Designing a nanobody against a DUF4352 domain-containing protein

Our target is a DUF4352 domain-containing protein from Eubacteriales, or possibly one domain of it: MLEKVGFELGEKKYVCISVRSTNGKPFDVTSAKYVLRNGEQEENLGTCEIMQKSDTETLLSALIQPMIKGGSYTLEFTYEIPPEILKHEVRIYVS

Our starting binder is a nanobody of 121 residues: QVQLVESGGGSVQAGGSLRLSCAASGYTDSIYFIAWFRQAPGKGDERVAVIFTDDGTTNYADSVKGRFTISQDNAKNTVYLQMNSLKPEDTALYYCASLLRESENVYTDNWGQGTQVTVSS

Folding the sequences together gives this model.
């Protein structure tokens, strides 16, 4: 199922993802960034806030404000758990 | 939709105590955590305490560790911030925020309006 989050046009809010250990081993996210795209066009990018809930769960937060109604938006998180670089995508729809 | 209403702010002398309340209403089953933030004059927002509603895990800013305690009463959908040993630098607008579940691993924020705390020396 495709993850979707709704915005009203001009709304500014955080979209957060939870990164969880699947094997119970502790991990640290050392960096995280996001890109908000409308189609191929990057509208907004930045550094995520990182909040470690536990040694097996960390929240990554992106503050976005989509400015085009009805756009084909995706929000892509890129984060590092060395040596891995990982990605997670959320669909954004704007009404 | 979730509504957050803060209460318990006021004026107190340094060394005193206050207890803030954050009452949640609406679709409260979507709440993943409730956090207290503060905004002092001329400063950015600081997240001072978080409680995860599913397991009670808490997290505190270094500036308040040992002085502030966050807790929840699930029967009342209310989160409290007990603030002890208050200092003038704790003067700020205190407000709560919730993180609301959109899907298994995706959340969005939701904010209250705030309650003023003033600590005089």
């Amino acid at each position: 199922m495709l993850e979707k989050v709704g915005f009203e046009l001009g709304e500014k809010k955080y979209v957060c993802i939870s990164v969880r250990s699947t094997n119970g081993k502790p991990f640290d996210v050392t960096s995280a960034k996001y890109v908000l795209r409308n189609g191929e066009q990057e509208e907004n990018l930045g550094t995520c806030e990182i909040m470690q809930k536990s040694d097996t769960e960390t929240l990554l937060s992106a503050l976005i404000q989509p400015m085009i109604k009805g756009g084909s938006y995706t929000l892509e998180f890129t984060y590092e758990i060395p040596p891995e670089i990982l990605k997670h995508e959320v669909r954004i729809y704007v009404s | 939709q979730v509504q957050l209403v803060e209460s318990g702010g006021g004026s107190v002398q340094a060394g005193g105590s206050l207890r803030l309340s954050c009452a949640a209403s609406g679709y409260t089953d979507s709440i993943y955590f409730i956090a207290w933030f503060r905004q002092a004059p001329g400063k950015g927002d600081e997240r001072v305490a978080v409680i995860f509603t599913d397991d009670g895990t808490t997290n505190y800013a270094d500036s308040v560790k040992g002085r502030f305690t966050i807790s929840q009463d699930n029967a009342k959908n209310t989160v409290y911030l007990q603030m002890n040993s208050l200092k003038p630098e704790d003067t700020a607008l205190y407000y709560c925020a919730s993180l609301l579940r959109e899907s298994e691993n995706v959340y969005t924020d939701n904010w209250g309006q705030g309650t003023q705390v003033t600590v005089s020396s």

Numbering is sequential along each chain and follows no antibody scheme. Every structure and binding outcome here comes from computation, not experiment.

The site lies mostly on beta strands. The binder's third loop, CDR3, makes backbone hydrogen bonds with target Cys16 and Ser18, while CDR1 and CDR2 gather around target Met51, Lys53 and Leu59. Each candidate is built on the best design so far, which we call the parent.

We begin with tyrosine 107 to asparagine and threonine 108 to serine. Binder Tyr107 lies against target Cys16, pairs with its backbone and hydrogen-bonds to Arg20, while Thr108 touches target Lys13. This candidate's affinity is estimated to be far lower than the parent's. No reliable pose emerges. Both side chains shrink, so lost packing is plausible, but we cannot single out either replacement.

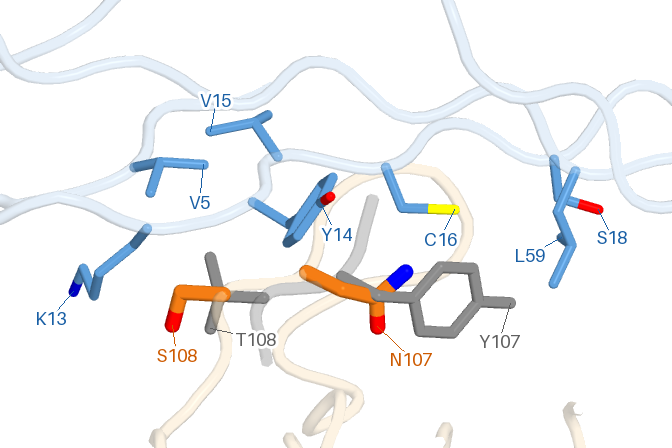
Tyrosine 107 to asparagine and threonine 108 to serine, with old side chains gray, new ones orange, and target residues including Lys13 and Cys16 blue. Dashes in these pictures mark polar contacts in a single prediction; the discussion ignores those that don't recur across predictions.

Next come aspartate 54 to glutamate and aspartate 55 to asparagine. Both aspartates form salt bridges with target Lys53. By the model's reckoning, this is a stronger binder, and it becomes the parent. Glu54 keeps its bridge, Asn55 rests against the lysine, and binder Tyr32 gains packing on target Lys53 and Glu57. Perhaps one longer acid serves this lysine better than two short ones, though the credit belongs to the pair.

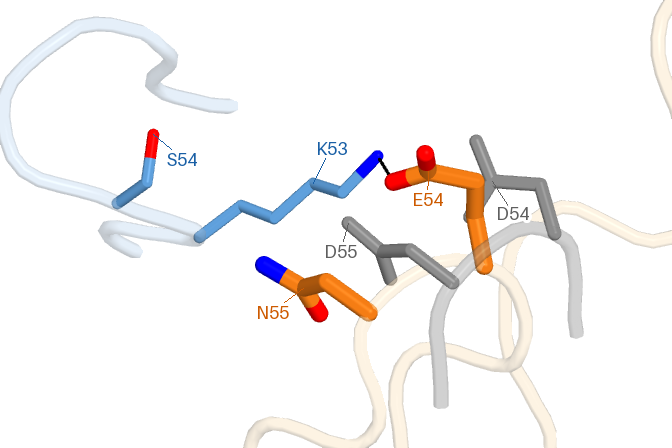
Aspartate 54 to glutamate and aspartate 55 to asparagine, beside target Lys53 and Ser54.

Now take tyrosine 107 to phenylalanine, removing the hydroxyl from a residue that contacts target Cys16 and Arg20. It is worth a look because it is predicted to impair binding. Phe107 keeps the Cys16 contacts and adds packing on target Ser18 and Leu59, but the hydrogen bond to Arg20 disappears. The extra packing apparently fails to compensate.

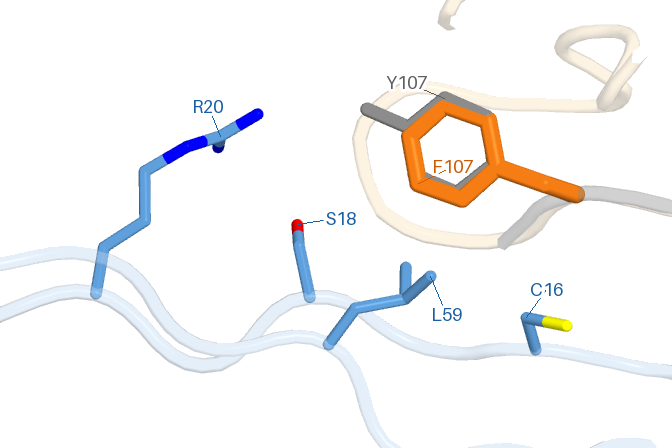
Tyrosine 107 to phenylalanine, with target Cys16, Ser18, Arg20 and Leu59.

We turn to threonine 57 to tyrosine and arginine 101 to tryptophan. Thr57 hydrogen-bonds to the backbone of target Lys53, and Arg101 sits near another positive charge, target Arg20. Computationally, this candidate binds much less favorably than the parent and cannot be placed with confidence. Any relief of repulsion may be outweighed by the difficulty of fitting two large rings.

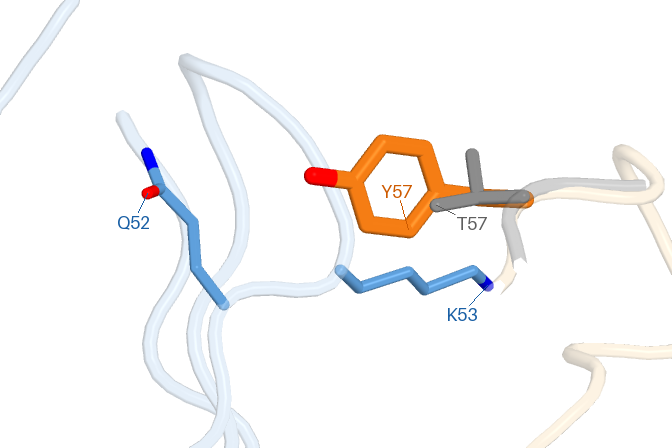
Threonine 57 to tyrosine, near target Gln52 and Lys53.

Consider glutamate 54 to glutamine with glutamate 104 to glutamine. Glu54 forms a salt bridge with target Lys53, while Glu104 only grazes target Ser18 and Arg20. The predicted call is weakened binding. Gln54 hardly reaches the lysine, and binder Asn55 loses its packing there too. The missing salt bridge is the likeliest cause, although position 104 may contribute.

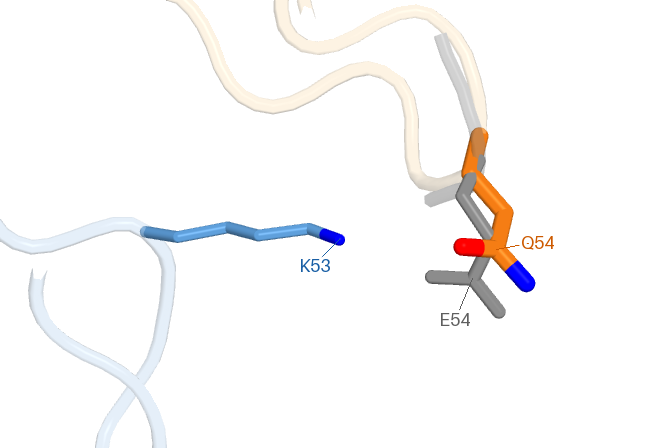
Glutamate 54 to glutamine, beside target Lys53.

Our next replacement is asparagine 105 to isoleucine. Asn105 pairs with the backbone of target Ser18 and makes further hydrogen bonds to Ser18 and Arg20. Predicted affinity increases greatly, and this becomes the parent. Ile105 settles against target Val90, and the pose shifts. Binder Phe33 gains target Tyr14 and Cys16, and binder Tyr107 now lies on target Val5 and Val15. A nonpolar side chain suits the valine, and it probably draws CDR3 into a better alignment along the strand. Notice that one replacement can give other residues new partners.

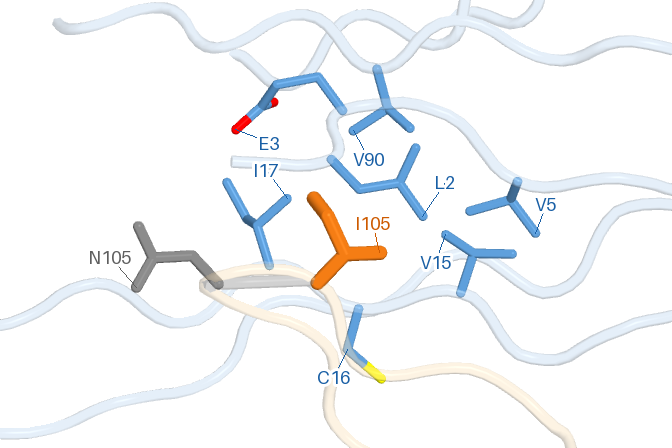
Asparagine 105 to isoleucine, with target residues including Glu3, Val5 and Val90.

On this parent we revisit tyrosine 107 to phenylalanine, with the tyrosine now touching target Val5 and Val15. Affinity is estimated to be far lower than the parent's. The pose shifts again, putting Phe107 on target Cys16, Ser18 and Leu59, while binder Phe33 loses target Tyr14 and Cys16. This looks like a return to the earlier alignment. The hydroxyl may favor the newer one, but the contacts do not show how.

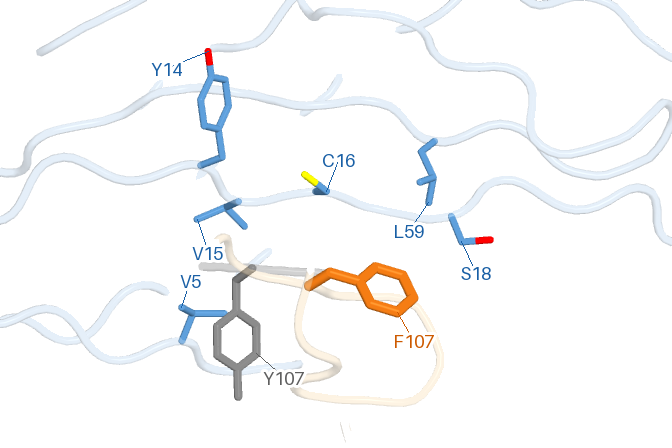
Tyrosine 107 to phenylalanine, with target residues including Val5, Val15, Cys16 and Leu59.

Next are valine 50 to isoleucine and threonine 108 to alanine. Val50 touches target Met51, while Thr108 leans on target Lys13 and hydrogen-bonds to the backbone of Tyr14. The model reckons this a much weaker binder and finds no dependable pose. Alanine lacks threonine's hydroxyl, and isoleucine may crowd the methionine; either could be responsible.

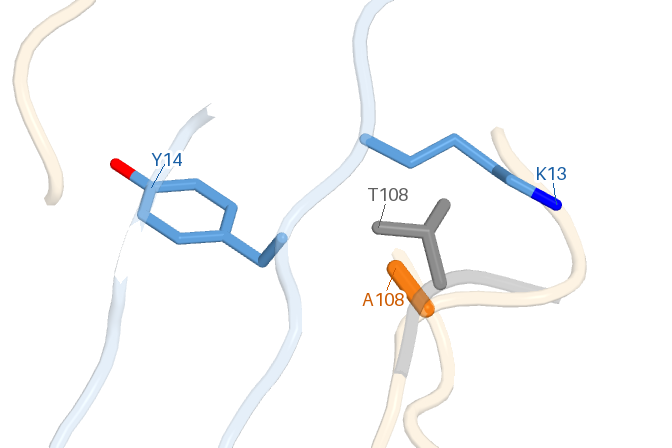
Threonine 108 to alanine, beside target Lys13 and Tyr14.

Now we have leucine 100 to isoleucine and glutamate 104 to serine. Leu100 has no consistent target contact, while Glu104 pairs with the backbone of target Ser18 and forms a salt bridge with Arg20. The pair deserves a look because it is predicted to improve binding, and both are carried forward. Ile100 still has no regular partner. Ser104 keeps the backbone pairing and trades the bridge for a hydrogen bond to target Glu3. A small neutral donor may suit that acidic neighbor, though Ile100 could also help by shaping the loop.

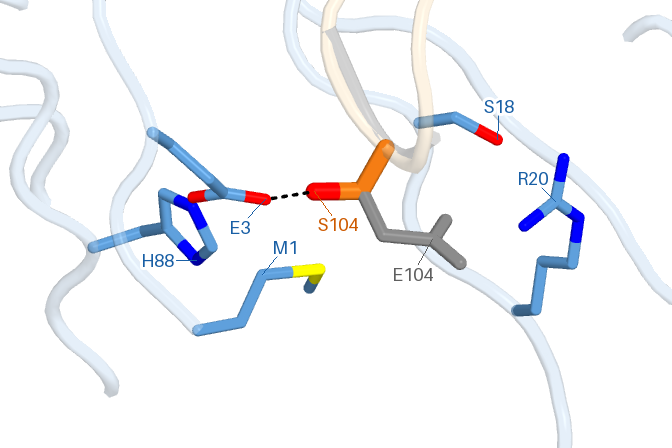
Glutamate 104 to serine, with target residues including Glu3, Ser18 and Arg20.

Take phenylalanine 33 to proline with leucine 99 to valine. Phe33 contacts target Tyr14, Cys16 and Leu59, and Leu99 meets that same tyrosine. In the computation, this candidate binds far less favorably than the parent, with no convincing pose. The pair probably strips away nonpolar packing, and proline may also distort CDR1.

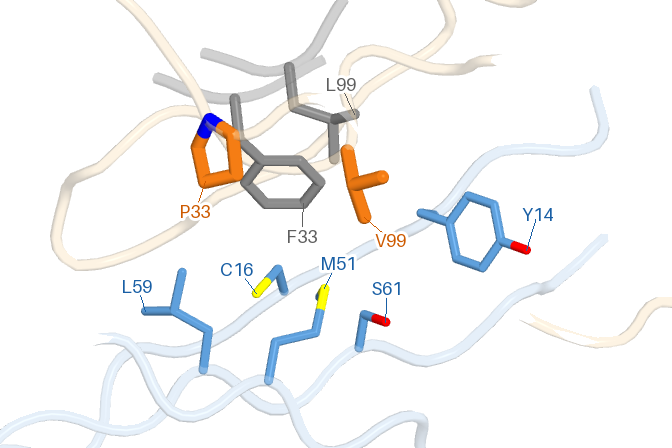
Phenylalanine 33 to proline and leucine 99 to valine, near target Tyr14, Cys16 and Leu59.

Another candidate combines tyrosine 32 to leucine and phenylalanine 33 to leucine. Tyr32 hydrogen-bonds to target Lys53 and Glu57 and lies against Lys53 and Leu59, while Phe33 covers target Tyr14, Cys16 and Leu59. The computed verdict is greatly weakened binding. Leu32 keeps the packing without the hydrogen bonds, Leu33 merely brushes target Met51 and Leu59, and the framework loses contacts with target Tyr14 and Leu63. Nonpolar character alone seems insufficient for this pair of positions.

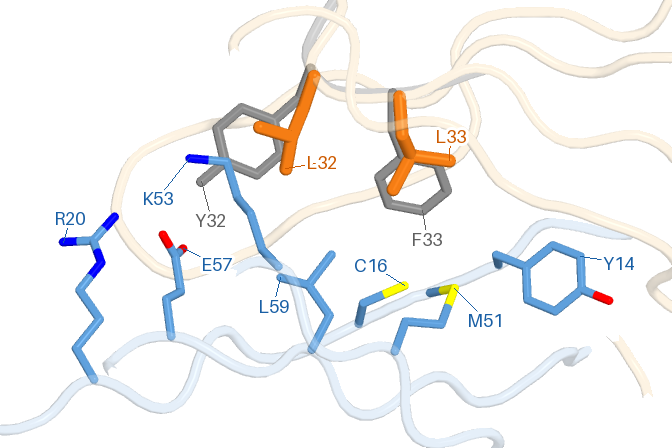
Tyrosine 32 and phenylalanine 33 to leucine, near target Tyr14, Lys53, Glu57 and Leu59.

Then come tyrosine 32 to histidine and leucine 99 to valine. Tyr32 engages target Lys53, Glu57 and Leu59, and Leu99 touches target Tyr14. Predicted affinity falls sharply, and the pose is uncertain. Both new side chains are shorter and may fail to reach those partners.

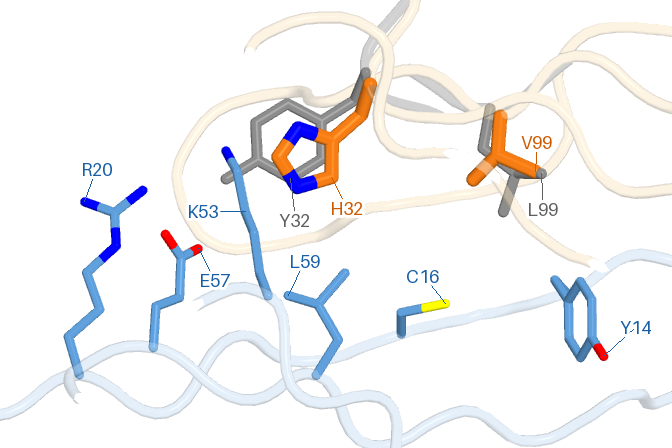
Tyrosine 32 to histidine and leucine 99 to valine, near target Tyr14, Lys53 and Glu57.

What about tyrosine 32 to glutamine alone, at the same contacts with target Lys53, Glu57 and Leu59? Affinity is estimated to be far below the parent's. Gln32 retains only packing on the lysine, and binder Phe33 loses target Tyr14. Glutamine can make hydrogen bonds, but it apparently lacks the reach and rigidity to make these.

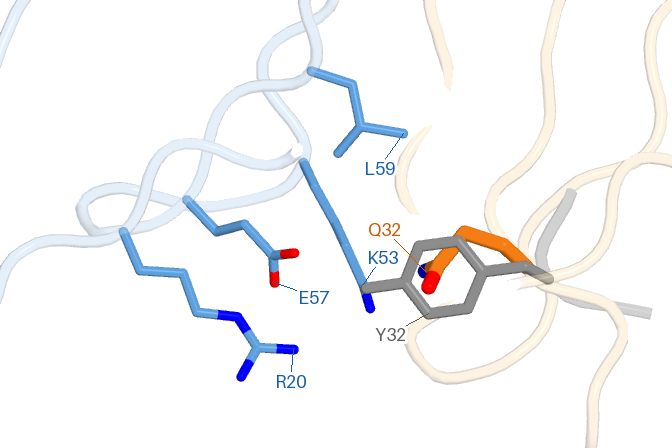
Tyrosine 32 to glutamine, with target Arg20, Lys53, Glu57 and Leu59.

Tyrosine 32 to lysine puts a positive charge where the ring meets those same target residues. By the model's reckoning, this is a far weaker binder than the parent. Lys32 finds no lasting contact, even with target Glu57. Repulsion from target Lys53 may contribute, but since neutral glutamine also fares badly, losing the ring and its hydroxyl is the simpler explanation.

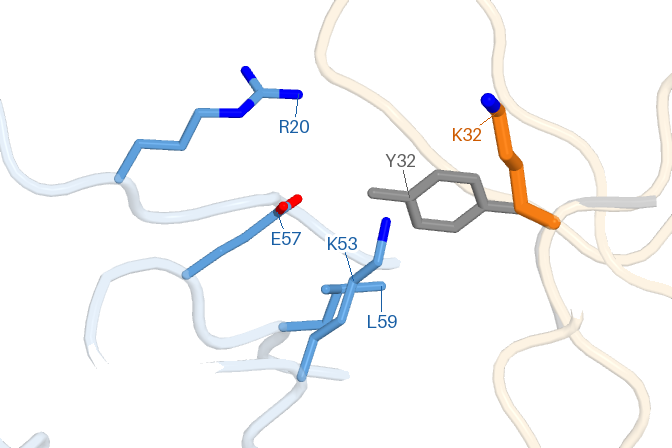
Tyrosine 32 to lysine, with target Arg20, Lys53, Glu57 and Leu59.

We move to leucine 99 to lysine and serine 104 to aspartate. Leu99 rests on target Tyr14, and Ser104 hydrogen-bonds to target Glu3 and the backbone of Ser18. These merit a look because they are predicted to impair binding severely. Without a trustworthy pose, we can only suggest that lysine disrupts a nonpolar contact or that aspartate repels target Glu3.

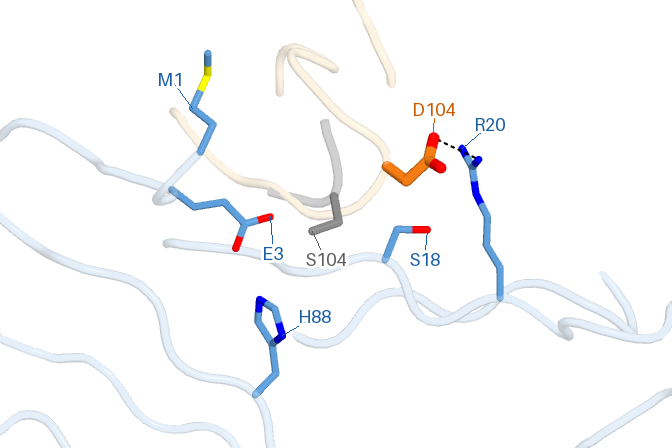
Serine 104 to aspartate, with target residues including Glu3, Ser18 and Arg20.

Next are isoleucine 105 to tyrosine and tyrosine 107 to aspartate. Ile105 touches target Glu3 and Val90, and Tyr107 covers target Val5 and Val15. Computationally, binding is far poorer than the parent's, and no clear pose results. A carboxylate is probably costly against the valines, and tyrosine may be too bulky at binder position 105.

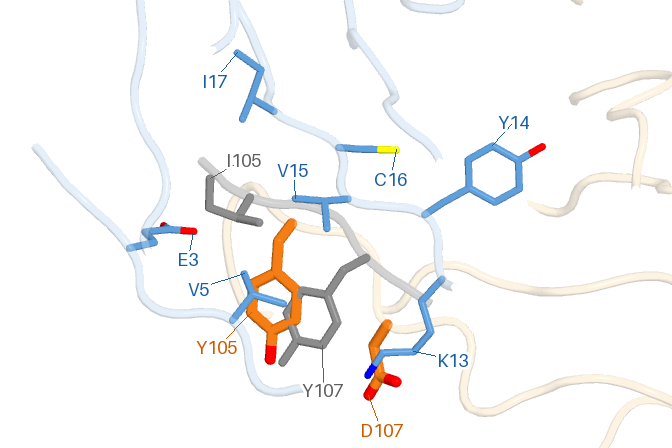
Isoleucine 105 to tyrosine and tyrosine 107 to aspartate, near target Glu3, Val5 and Val15.

Consider tyrosine 32 to tryptophan with asparagine 55 to tyrosine. Both original residues touch and hydrogen-bond to target Lys53, and Tyr32 also meets target Glu57 and Leu59. The predicted call is much weaker binding, with the binder's placement unresolved. Two larger side chains may overcrowd the lysine, though neither is tested alone.

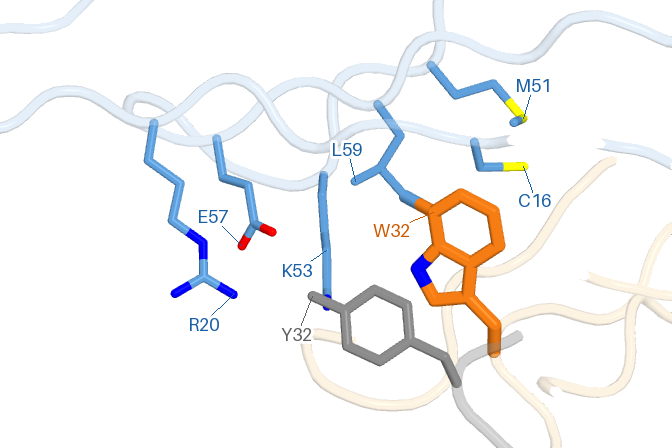
Tyrosine 32 to tryptophan, with target residues including Lys53, Glu57 and Leu59.

Now take phenylalanine 52 to valine and threonine 108 to phenylalanine. Phe52 lies on target Lys53 and Leu59, while Thr108 contacts target Lys13 and the backbone of Tyr14. Modelled affinity drops steeply, and there is no firm pose to inspect. Valine may leave a gap, while phenylalanine may obstruct the close approach of the two backbones.

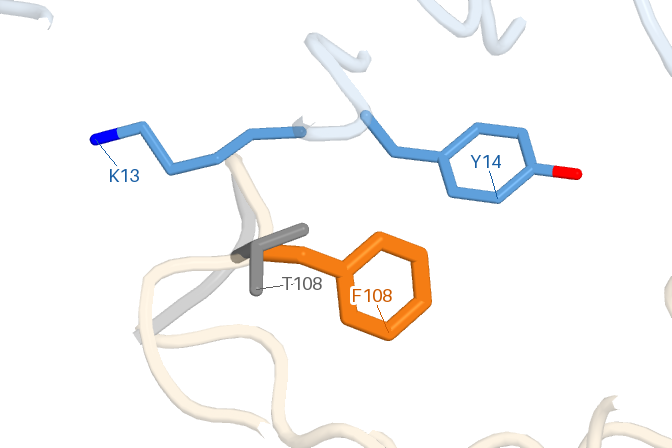
Threonine 108 to phenylalanine, beside target Lys13 and Tyr14.

Another candidate pairs phenylalanine 33 to proline with threonine 108 to serine. Phe33 sits against target Tyr14, Cys16 and Leu59, and Thr108 engages target Lys13 and Tyr14. Affinity is estimated to be far lower than the parent's, again without a reliable pose. Serine keeps a hydroxyl, which makes proline the tempting suspect, but threonine's branched shape favors strands and could matter too.

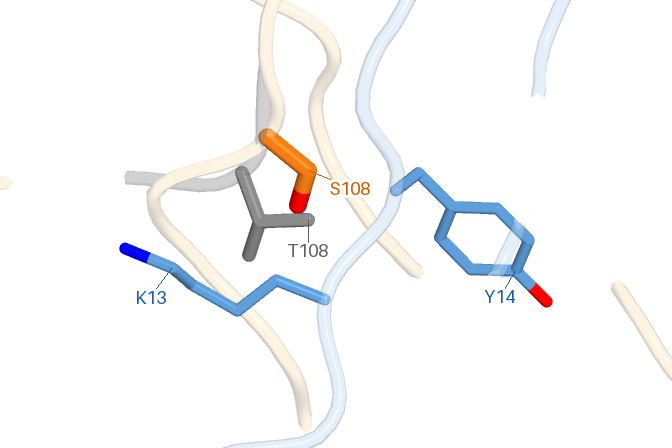
Threonine 108 to serine, beside target Lys13 and Tyr14.

The best design overall therefore carries aspartate 54 to glutamate, aspartate 55 to asparagine, leucine 100 to isoleucine, glutamate 104 to serine and asparagine 105 to isoleucine. It is predicted to bind far better than the start, with a confidently modelled interface.

Here is its sequence: QVQLVESGGGSVQAGGSLRLSCAASGYTDSIYFIAWFRQAPGKGDERVAVIFTENGTTNYADSVKGRFTISQDNAKNTVYLQMNSLKPEDTALYYCASLIRESSIVYTDNWGQGTQVTVSS

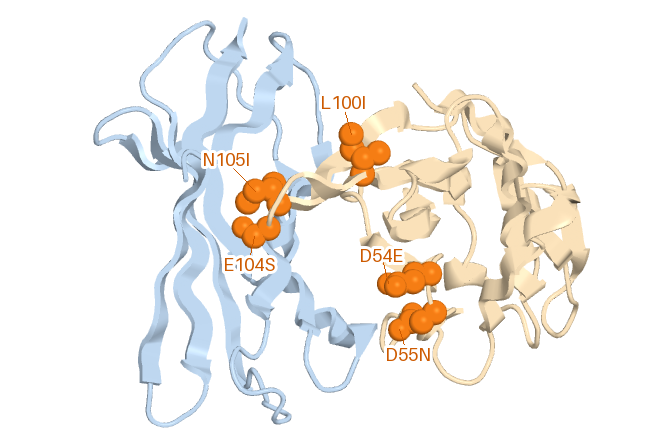
The whole final complex, with the target pale blue, the binder pale orange and the side chains that differ from the start as orange spheres.

So what does this target want? The predictions favor a CDR3 that runs along its strand, with binder Ser104, Val106 and Thr108 pairing with the backbones of target Ser18, Cys16 and Tyr14. They favor isoleucine at binder position 105 against target Val90, the one large gain traced to a single replacement, and tyrosine at 107, hydroxyl included, over target Val5 and Val15.

Around target Lys53, they favor tyrosine at binder position 32, offering both a ring and hydrogen bonds. On the less direct evidence of paired replacements, they also favor an acid at 54 beside a neutral amide at 55, phenylalanines at 33 and 52 over target Leu59, leucine at 99 on target Tyr14, a small neutral residue at 104 and threonine at 108. In the final model, the framework extends the interface, with binder Phe37 and Trp111 on target Leu63, and binder Asp45 and Arg47 forming salt bridges with target Lys12 and Glu49.

The predictions argue most directly against replacing binder Tyr32 or Tyr107. More tentatively, they warn against shrinking the other contacting rings, putting charges on nonpolar contacts, and adding bulk where the binder hydrogen-bonds to the target's backbone.